Student: How does an antibody grip a site where greasy side chains and exposed backbone lie among acidic and basic residues? My target is the UPF0235 protein I1E95_04230 from Synechococcales.

Target sequence: MTASESIALWIQPRSRRNEVVGLRDDAVVIRLTAQPVEGAANEALQRFIAERLGVAASRVALVRGQSSRRKWIAVEGFSVDEVRCALLGLRGRQK

Starting antibody Fv: VH: QITLKESGPTLVKPTQTLTLTCTFSGFDDNDFIVRISWIRQPPGKALEWLASITFFGNPFNNPSLKSRLTVTKDTSKNQVVLTMTNMDPVDTATYYCARWDGLPGRGWRFDIWGQGTLVTVSS VL: DIQMTQSPSSLSTSVGDRVTITCRASQDIDNYLAWYQQKPGKAPKLLIYAADRLQSGVASRFSGSGSGTDFTFTISSLQPEDVATYFCQQNYGLVLTFGQGTKLEIK

Predicted structure:
Amino acid sequence: MTASESIALWIQPRSRRNEVVGLRDDAVVIRLTAQPVEGAANEALQRFIAERLGVAASRVALVRGQSSRRKWIAVEGFSVDEVRCALLGLRGRQK
Amino acid sequence: QITLKESGPTLVKPTQTLTLTCTFSGFDDNDFIVRISWIRQPPGKALEWLASITFFGNPFNNPSLKSRLTVTKDTSKNQVVLTMTNMDPVDTATYYCARWDGLPGRGWRFDIWGQGTLVTVSS
Amino acid sequence: DIQMTQSPSSLSTSVGDRVTITCRASQDIDNYLAWYQQKPGKAPKLLIYAADRLQSGVASRFSGSGSGTDFTFTISSLQPEDVATYFCQQNYGLVLTFGQGTKLEIK
């Protein structure tokens, strides 16, 4: 999996609930309740994405940004477009 | 209301290329994560998933068929096209197109199928 | 590829009987499994998804259970219209695979 096969995210930890907020530049903004301790936010992110796509958490890979609020993820067997639209709940905005 | 229908030749000769068309209608404009898939069933045998194509036109092919498969989508005609090269008598099967659908937390499944079309590969 | 093995391959029983069909996956697939019914000359019809969720419009006599590698499909009271072949299908792996089917007949 490479950066060209991944979707960029901005993570806002320590939020009241897990939710997709919207877009910022080319990244999907996600709020997480998890605290930024020993990868807890990364594990919570993977579970959140997997639940949104209806797949096992093991299919969600954190490709880059493990210790950063800017993260890149990939979902095995899904296109970047599918993942972005599923997270955003959008149709037609990406052409 | 939602329909899928396969069309194409029912007889092809060995080594020829098979082209099948799935014409679809009635899909919700908000179904970004559904796929149209091709599945075949040799007479009396198990179903075999061949390929899927996303709403956005991204293909996912069964690697067991190597590069014999091409799936494309023509949104203007509401069609998905399967091309399968170098046909052999073992490829004789009923070919279905089907909707692969999932929602968060509900699990993925083939919830809508076309009627299928029998393709015979014979001299 | 994840292999799906069904048992039995065929079954003959009476109207009103409880029918049980099993499906085993070659690896842990959590609950990512569906069950289909197929009558001769017809396309498959989805019955159960996510191992135990009944598809809309499907009769309540059909049910599914299991997780991991071992799954069970049950018809609580067999009806004449249930004569068909039943297939499981996993959607855990990247390559979608089906069981070989169980042919159900009435004595």

Tutor: It must cover the greasy parts while finding partners for the polar groups it buries. All structures and binding effects here are computed, not measured. Numbering is sequential along each chain; binder residues carry VH or VL, and the rest are the target's.

Student: In CDR-H2, VH Phe55 has no steady target contact, while VH Phe60 rests on Gly77 and Phe78. Does VH Phe55→Ala + VH Phe60→Tyr gain or lose affinity?

Tutor: It gains predicted affinity and becomes the parent, the design that further mutations build on. The tyrosine hydrogen-bonds to Glu82 and the Ser79 backbone, while Glu82 trades its salt bridge with VH Arg35 for a hydrogen bond with VH Thr54. The added hydroxyl plausibly helps, though neither mutation is tested alone.

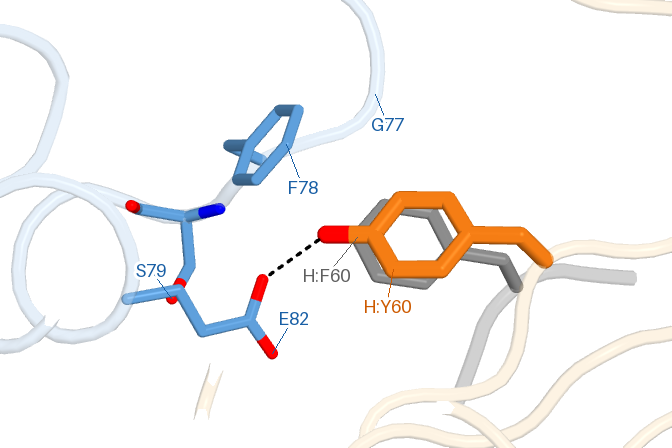
VH Phe60→Tyr beside Gly77, Phe78, Ser79 and Glu82, with the old side chain gray, the new one orange and target residues blue. These views use one predicted model apiece and draw its polar contacts as dashes; some don't hold up in repeat predictions, and the text doesn't count them.

Student: VH Phe56 touches Asp81, and VH Tyr60 bonds to Ser79 and Glu82. Good or bad for binding: VH Phe56→Ser + VH Tyr60→Asn?

Tutor: Very bad, by prediction. No reliable binding arrangement emerges; small polar side chains probably cannot fill the space the rings occupied.

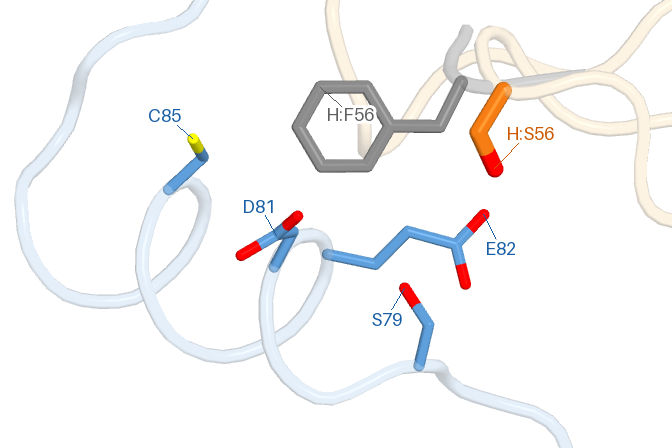
VH Phe56→Ser near Ser79, Asp81, Glu82 and Cys85.

Student: In CDR-H3, VH Pro104 meets Arg52, while VH Trp108 lies against Gly54 and Phe78 and hydrogen-bonds to the Leu53 backbone. Does VH Pro104→Lys + VH Trp108→Tyr improve recognition?

Tutor: No, predicted recognition worsens sharply, leaving the contacts uncertain. Lysine may repel Arg52, and tyrosine lacks tryptophan's broad ring and NH donor.

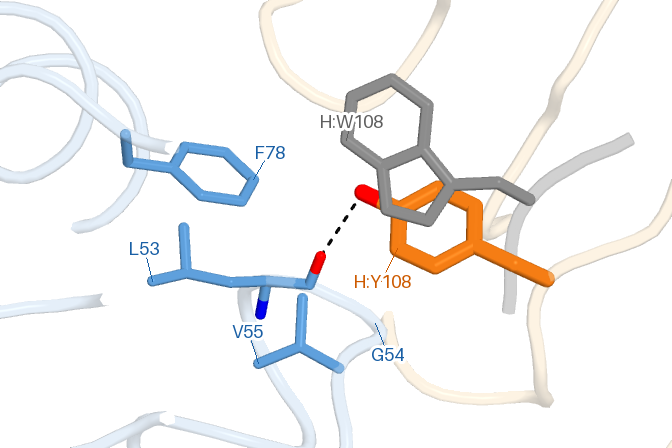
VH Trp108→Tyr near Leu53, Gly54, Val55 and Phe78.

Student: VH Arg35, in CDR-H1, hydrogen-bonds to the Gly77 backbone. Does VH Arg35→Tyr strengthen binding?

Tutor: No, modelled binding gets much weaker, with no dependable placement of the antibody. A stiff ring probably cannot reproduce arginine's long, positively charged reach.

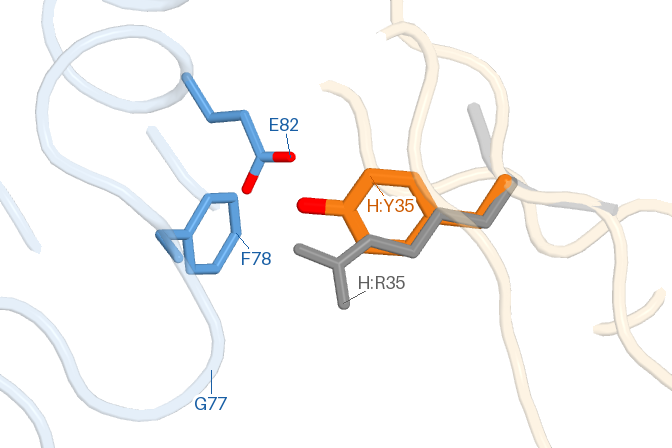
VH Arg35→Tyr, overlaid on the parent's pose, near Gly77, Phe78 and Glu82.

Student: VH Ile33 touches Leu53 and Arg91; VL Tyr92 covers Ala56 and hydrogen-bonds to Ser58. What happens with VH Ile33→Glu + VL Tyr92→Gln?

Tutor: Binding is predicted to fall steeply, and the complex is too uncertain to read. Burying a charge against Leu53 could be costly, as could removing the ring from Ala56.

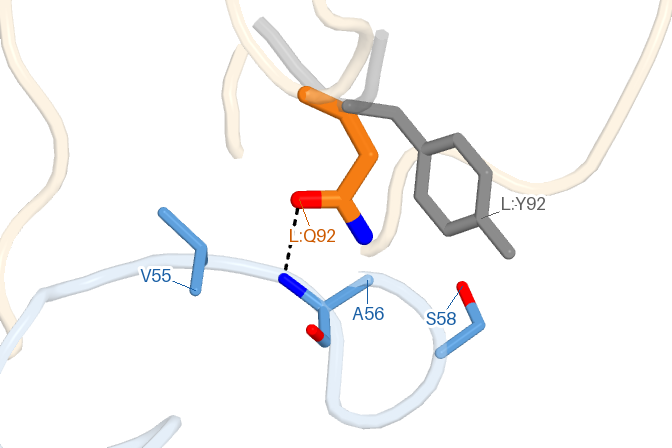
VL Tyr92→Gln near Val55, Ala56 and Ser58.

Student: VH Phe56 contacts Asp81, and VH Gly105 bonds backbone to backbone with Glu51. Could VH Phe56→Thr + VH Gly105→Asp give a tighter hold?

Tutor: No, a far looser hold is expected, without a trustworthy structure. Aspartate may repel Glu51 or strain the loop, while threonine offers less packing surface.

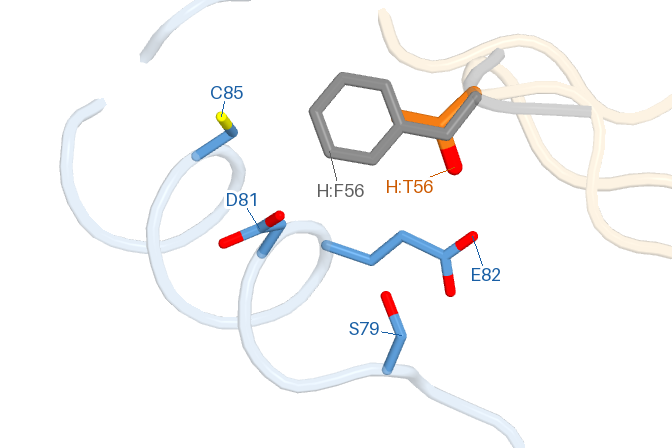
VH Phe56→Thr, overlaid on the parent's pose, near Asp81, Glu82 and Cys85.

Student: VL Gly93, in CDR-L3, only grazes Arg59. Tell me whether VL Gly93→Arg gains or loses affinity.

Tutor: It gains computed affinity and is the new parent. The arginine forms a salt bridge with Glu76, and neighboring VL Leu94 adds a backbone hydrogen bond to that residue. Positive charge probably suits this acidic spot.

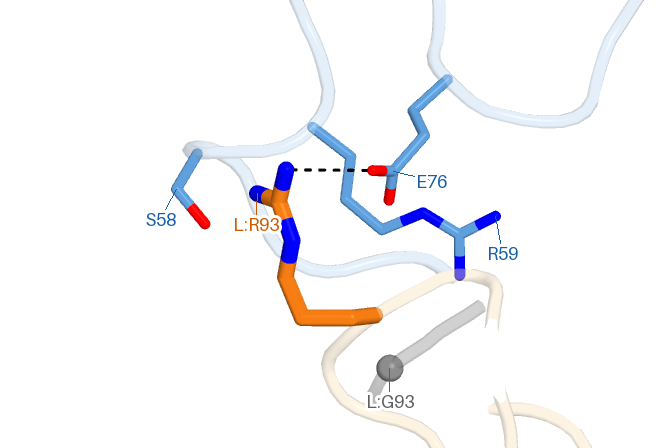
VL Gly93→Arg near Ser58, Arg59 and Glu76.

Student: VH Ile33 now lacks a steady contact, while VH Thr54 touches and hydrogen-bonds to Glu82. Is VH Ile33→Leu + VH Thr54→Ser good or bad?

Tutor: Good, in the prediction, so both mutations pass into the parent. Leucine reaches Leu53, serine keeps the Glu82 bond, and VH Asn30 gains a hydrogen bond to Arg91. Leucine's different branching may fit the greasy surface better, but the credit cannot be divided.

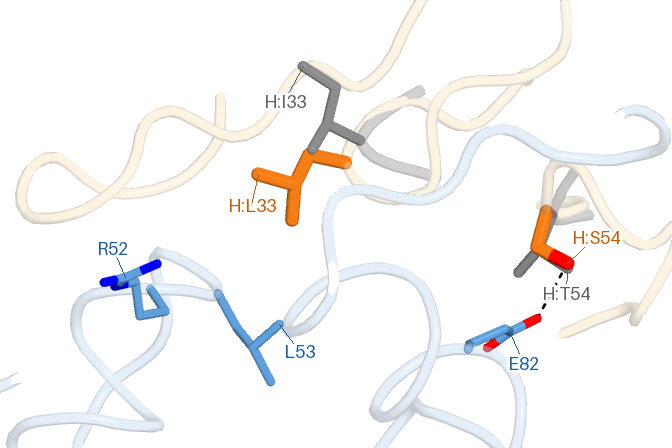
VH Ile33→Leu + VH Thr54→Ser near Arg52, Leu53 and Glu82.

Student: VH Asn30 bonds to Arg91 and, backbone to backbone, Gly92. Does VH Asn30→Gln improve recognition?

Tutor: No, predicted recognition is about the same, so the parent stays. The backbone bond survives, and Arg91 pairs with VH Asp28 instead, which may compensate.

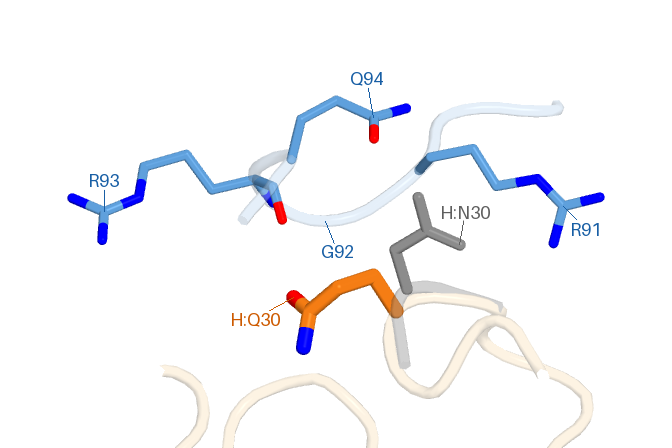
VH Asn30→Gln near the target's Arg91, Gly92 and Arg93.

Student: VL Tyr92 contacts Ala56 and Ser58, and VL Arg93 pairs with Glu76. Does VL Tyr92→Ser + VL Arg93→His strengthen the hold?

Tutor: No, computed binding gets weaker. Serine merely brushes Arg59, histidine finds no steady partner, and VH Asn30 loses its contacts. Lost ring packing and lost charge could both contribute.

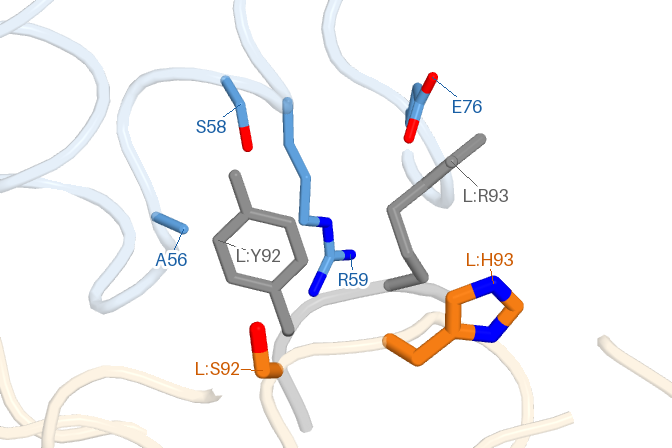
VL Tyr92→Ser + VL Arg93→His near Ala56, Ser58, Arg59 and Glu76.

Student: VL Leu94 sits against Glu76 and Gly77. What happens with VL Leu94→Ile?

Tutor: Predicted binding stays put. Isoleucine keeps that packing and the backbone bond to Glu76, so branching seems unimportant here.

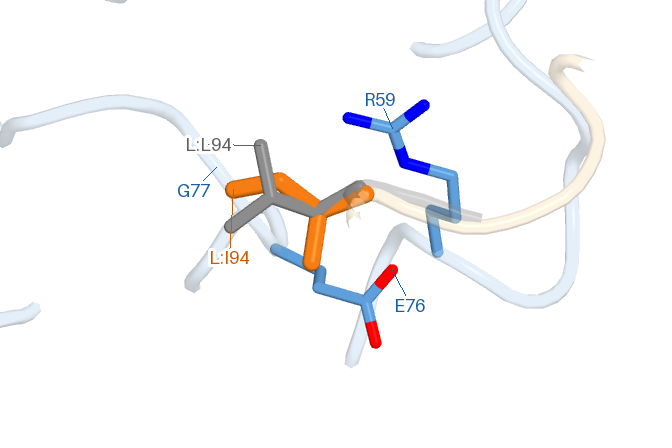
VL Leu94→Ile near Arg59, Glu76 and Gly77.

Student: VL Tyr32, in CDR-L1, covers Val55 and Ala56 and hydrogen-bonds to the Val55 backbone. Could VL Tyr32→Glu tighten the hold?

Tutor: No, the modelled hold is far looser. Glutamate bonds to the Ala56 backbone but loses the packing. A carboxylate is probably a poor cover for these nonpolar residues.

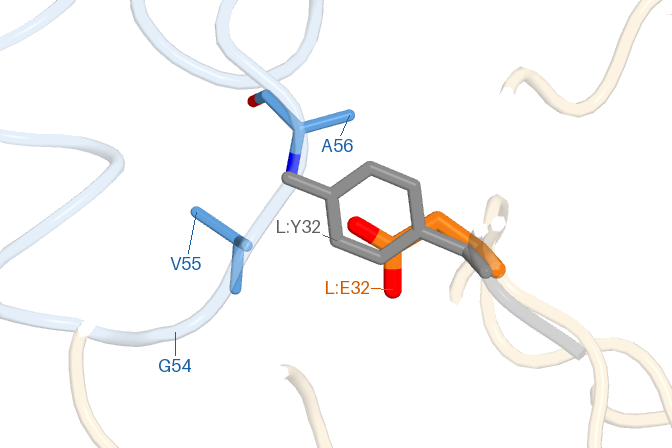
VL Tyr32→Glu near Gly54, Val55 and Ala56.

Student: Starting from that same tyrosine on Val55 and Ala56, does VL Tyr32→Phe gain or lose affinity?

Tutor: Neither; predicted affinity is essentially unchanged. Phenylalanine keeps the packing without the hydrogen bond, suggesting that the ring matters more than the hydroxyl.

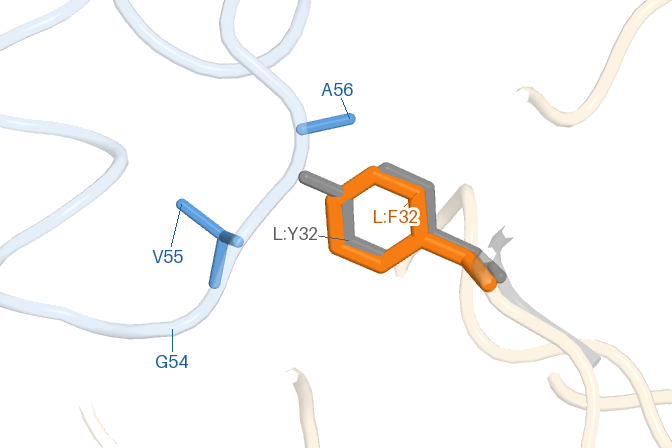
VL Tyr32→Phe near Gly54, Val55 and Ala56.

Student: VH Phe56 now spans Asp81, Glu82 and Cys85, and VH Trp108 still meets Leu53, Gly54 and Phe78. Good or bad: VH Phe56→Asn + VH Trp108→Met?

Tutor: Very bad for predicted binding. Asparagine hardly reaches the acidic pair, and methionine keeps Phe78 but loses Gly54 and the Leu53 backbone bond. Both replacements probably leave the interface less well filled.

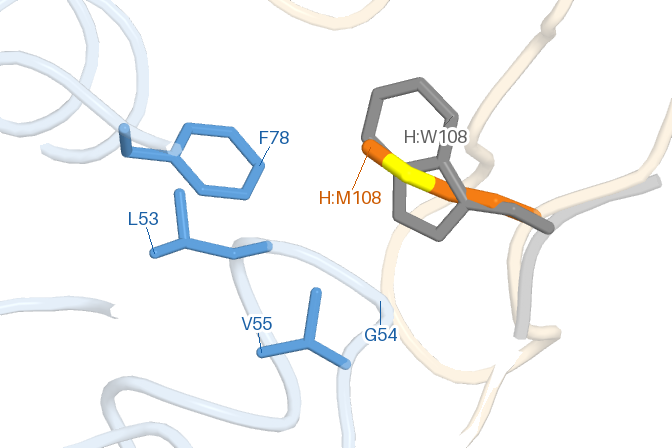
VH Trp108→Met near Leu53, Gly54, Val55 and Phe78.

Student: VH Phe32 touches Glu82, Cys85 and Ala86 on a helix, plus the loop from Leu90 to Gly92. Does VH Phe32→Gln improve recognition?

Tutor: No, computed recognition hardly changes. Glutamine keeps only the helix contacts, while VH Asn30 shifts its contacts along the loop. An aromatic ring appears optional here.

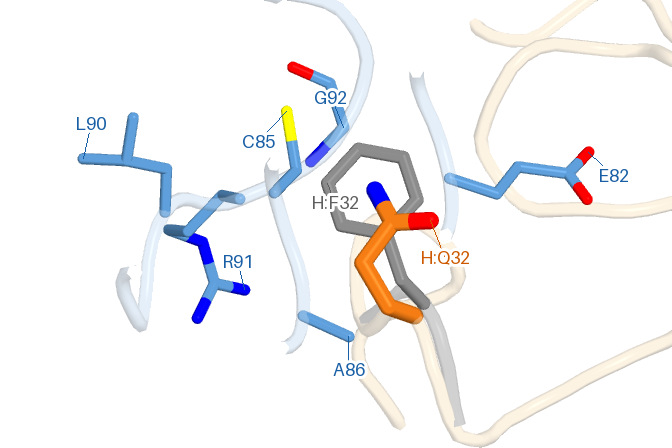
VH Phe32→Gln near Glu82, Cys85, Ala86 and Leu90 to Gly92.

Student: In this parent, VH Arg35 bonds to the Gly77 backbone and forms a salt bridge with Glu82. Does VH Arg35→His strengthen binding?

Tutor: No, it is predicted to weaken. Histidine leans on Phe78 and makes neither polar contact. As with tyrosine, arginine's reach and charge are probably missed.

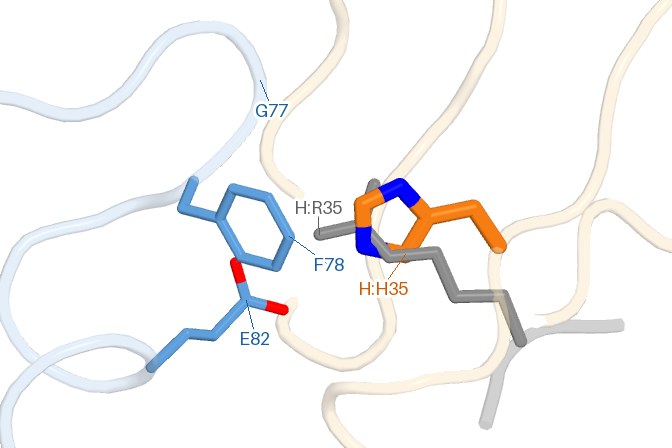
VH Arg35→His near Gly77, Phe78 and Glu82.

Student: VH Asn30 bonds to Arg91 and Gly92, and VH Asn58 to Ser79 and Glu82. What happens with VH Asn30→Asp + VH Asn58→His?

Tutor: Binding is expected to stay level. Aspartate forms a salt bridge with Arg91; histidine keeps the Ser79 bond but only rests against Glu82. The effects may cancel, or both may be small.

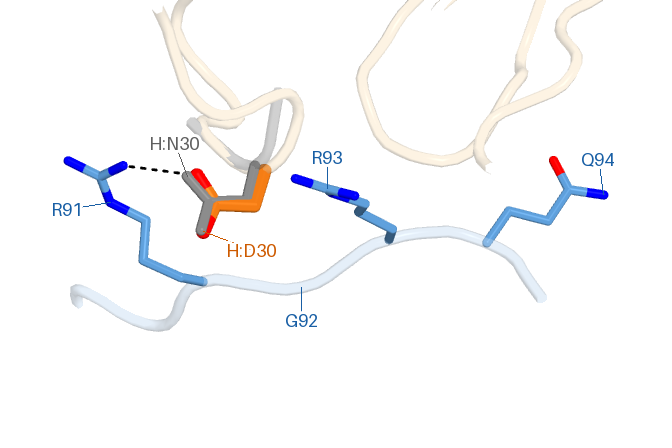
VH Asn30→Asp near the target's Arg91, Gly92 and Arg93.

Student: VH Phe56 covers Asp81, Glu82 and Cys85, and VL Arg93 pairs with Glu76. Could VH Phe56→Leu + VL Arg93→Lys give a tighter hold?

Tutor: No, the predicted hold stays similar. Leucine still covers Asp81 and Glu82, lysine only skims Glu76 and Arg59, and VH Asp31 gains a salt bridge to the target's Arg93. Hydrophobic bulk and nearby positive charge may suffice, though the contacts don't fully explain this tolerance.

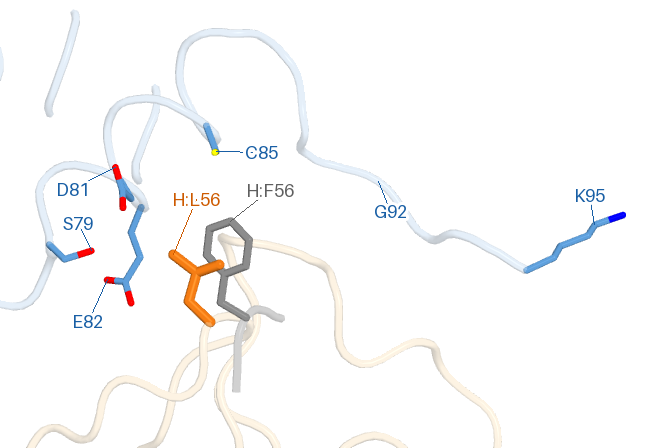
VH Phe56→Leu near Ser79, Asp81, Glu82 and Cys85.

Student: Which design comes out best overall?

Tutor: The parent carrying VH Ile33→Leu + VH Thr54→Ser + VH Phe55→Ala + VH Phe60→Tyr + VL Gly93→Arg. Its predicted binding is far better than the start's, and its interface is modelled with confidence.

Final sequence: VH: QITLKESGPTLVKPTQTLTLTCTFSGFDDNDFLVRISWIRQPPGKALEWLASISAFGNPYNNPSLKSRLTVTKDTSKNQVVLTMTNMDPVDTATYYCARWDGLPGRGWRFDIWGQGTLVTVSS VL: DIQMTQSPSSLSTSVGDRVTITCRASQDIDNYLAWYQQKPGKAPKLLIYAADRLQSGVASRFSGSGSGTDFTFTISSLQPEDVATYFCQQNYRLVLTFGQGTKLEIK

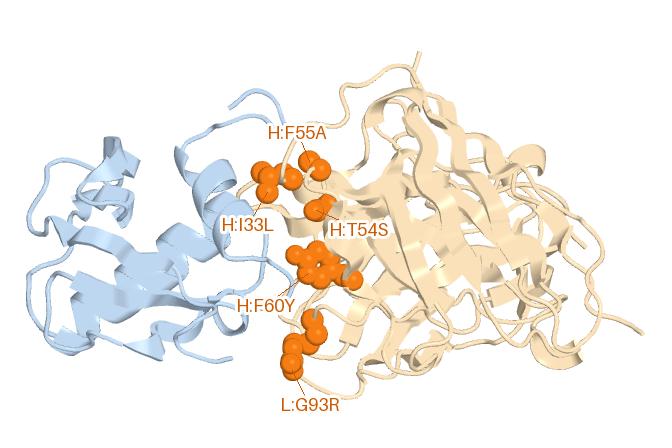
The final complex, with the target pale blue, the binder pale orange and side chains that differ from the start as orange spheres.

Student: So what does this target want from a binder?

Tutor: The predictions favor hydrogen-bond donors around Gly77, Ser79 and Glu82, notably VH Arg35 and VH Tyr60, and a positive side chain at VL position 93 near Glu76. They also favor nonpolar cover from Leu53 to Ala56: an aromatic ring at VL position 32 and, judging from paired mutations, VH Leu33, VH Trp108 and VL Tyr92. VH position 56 seems to want hydrophobic bulk, whereas VH positions 30 and 32 and VL position 94 tolerate the substitutions tried.

They argue against replacing VH Arg35 with a ring or putting an acid at VL position 32. With less certainty about individual blame, they also disfavor acids at VH positions 33 and 105, lysine at VH position 104, and swapping the rings at VH positions 56, 60 and 108 or VL position 92 for smaller, more polar side chains.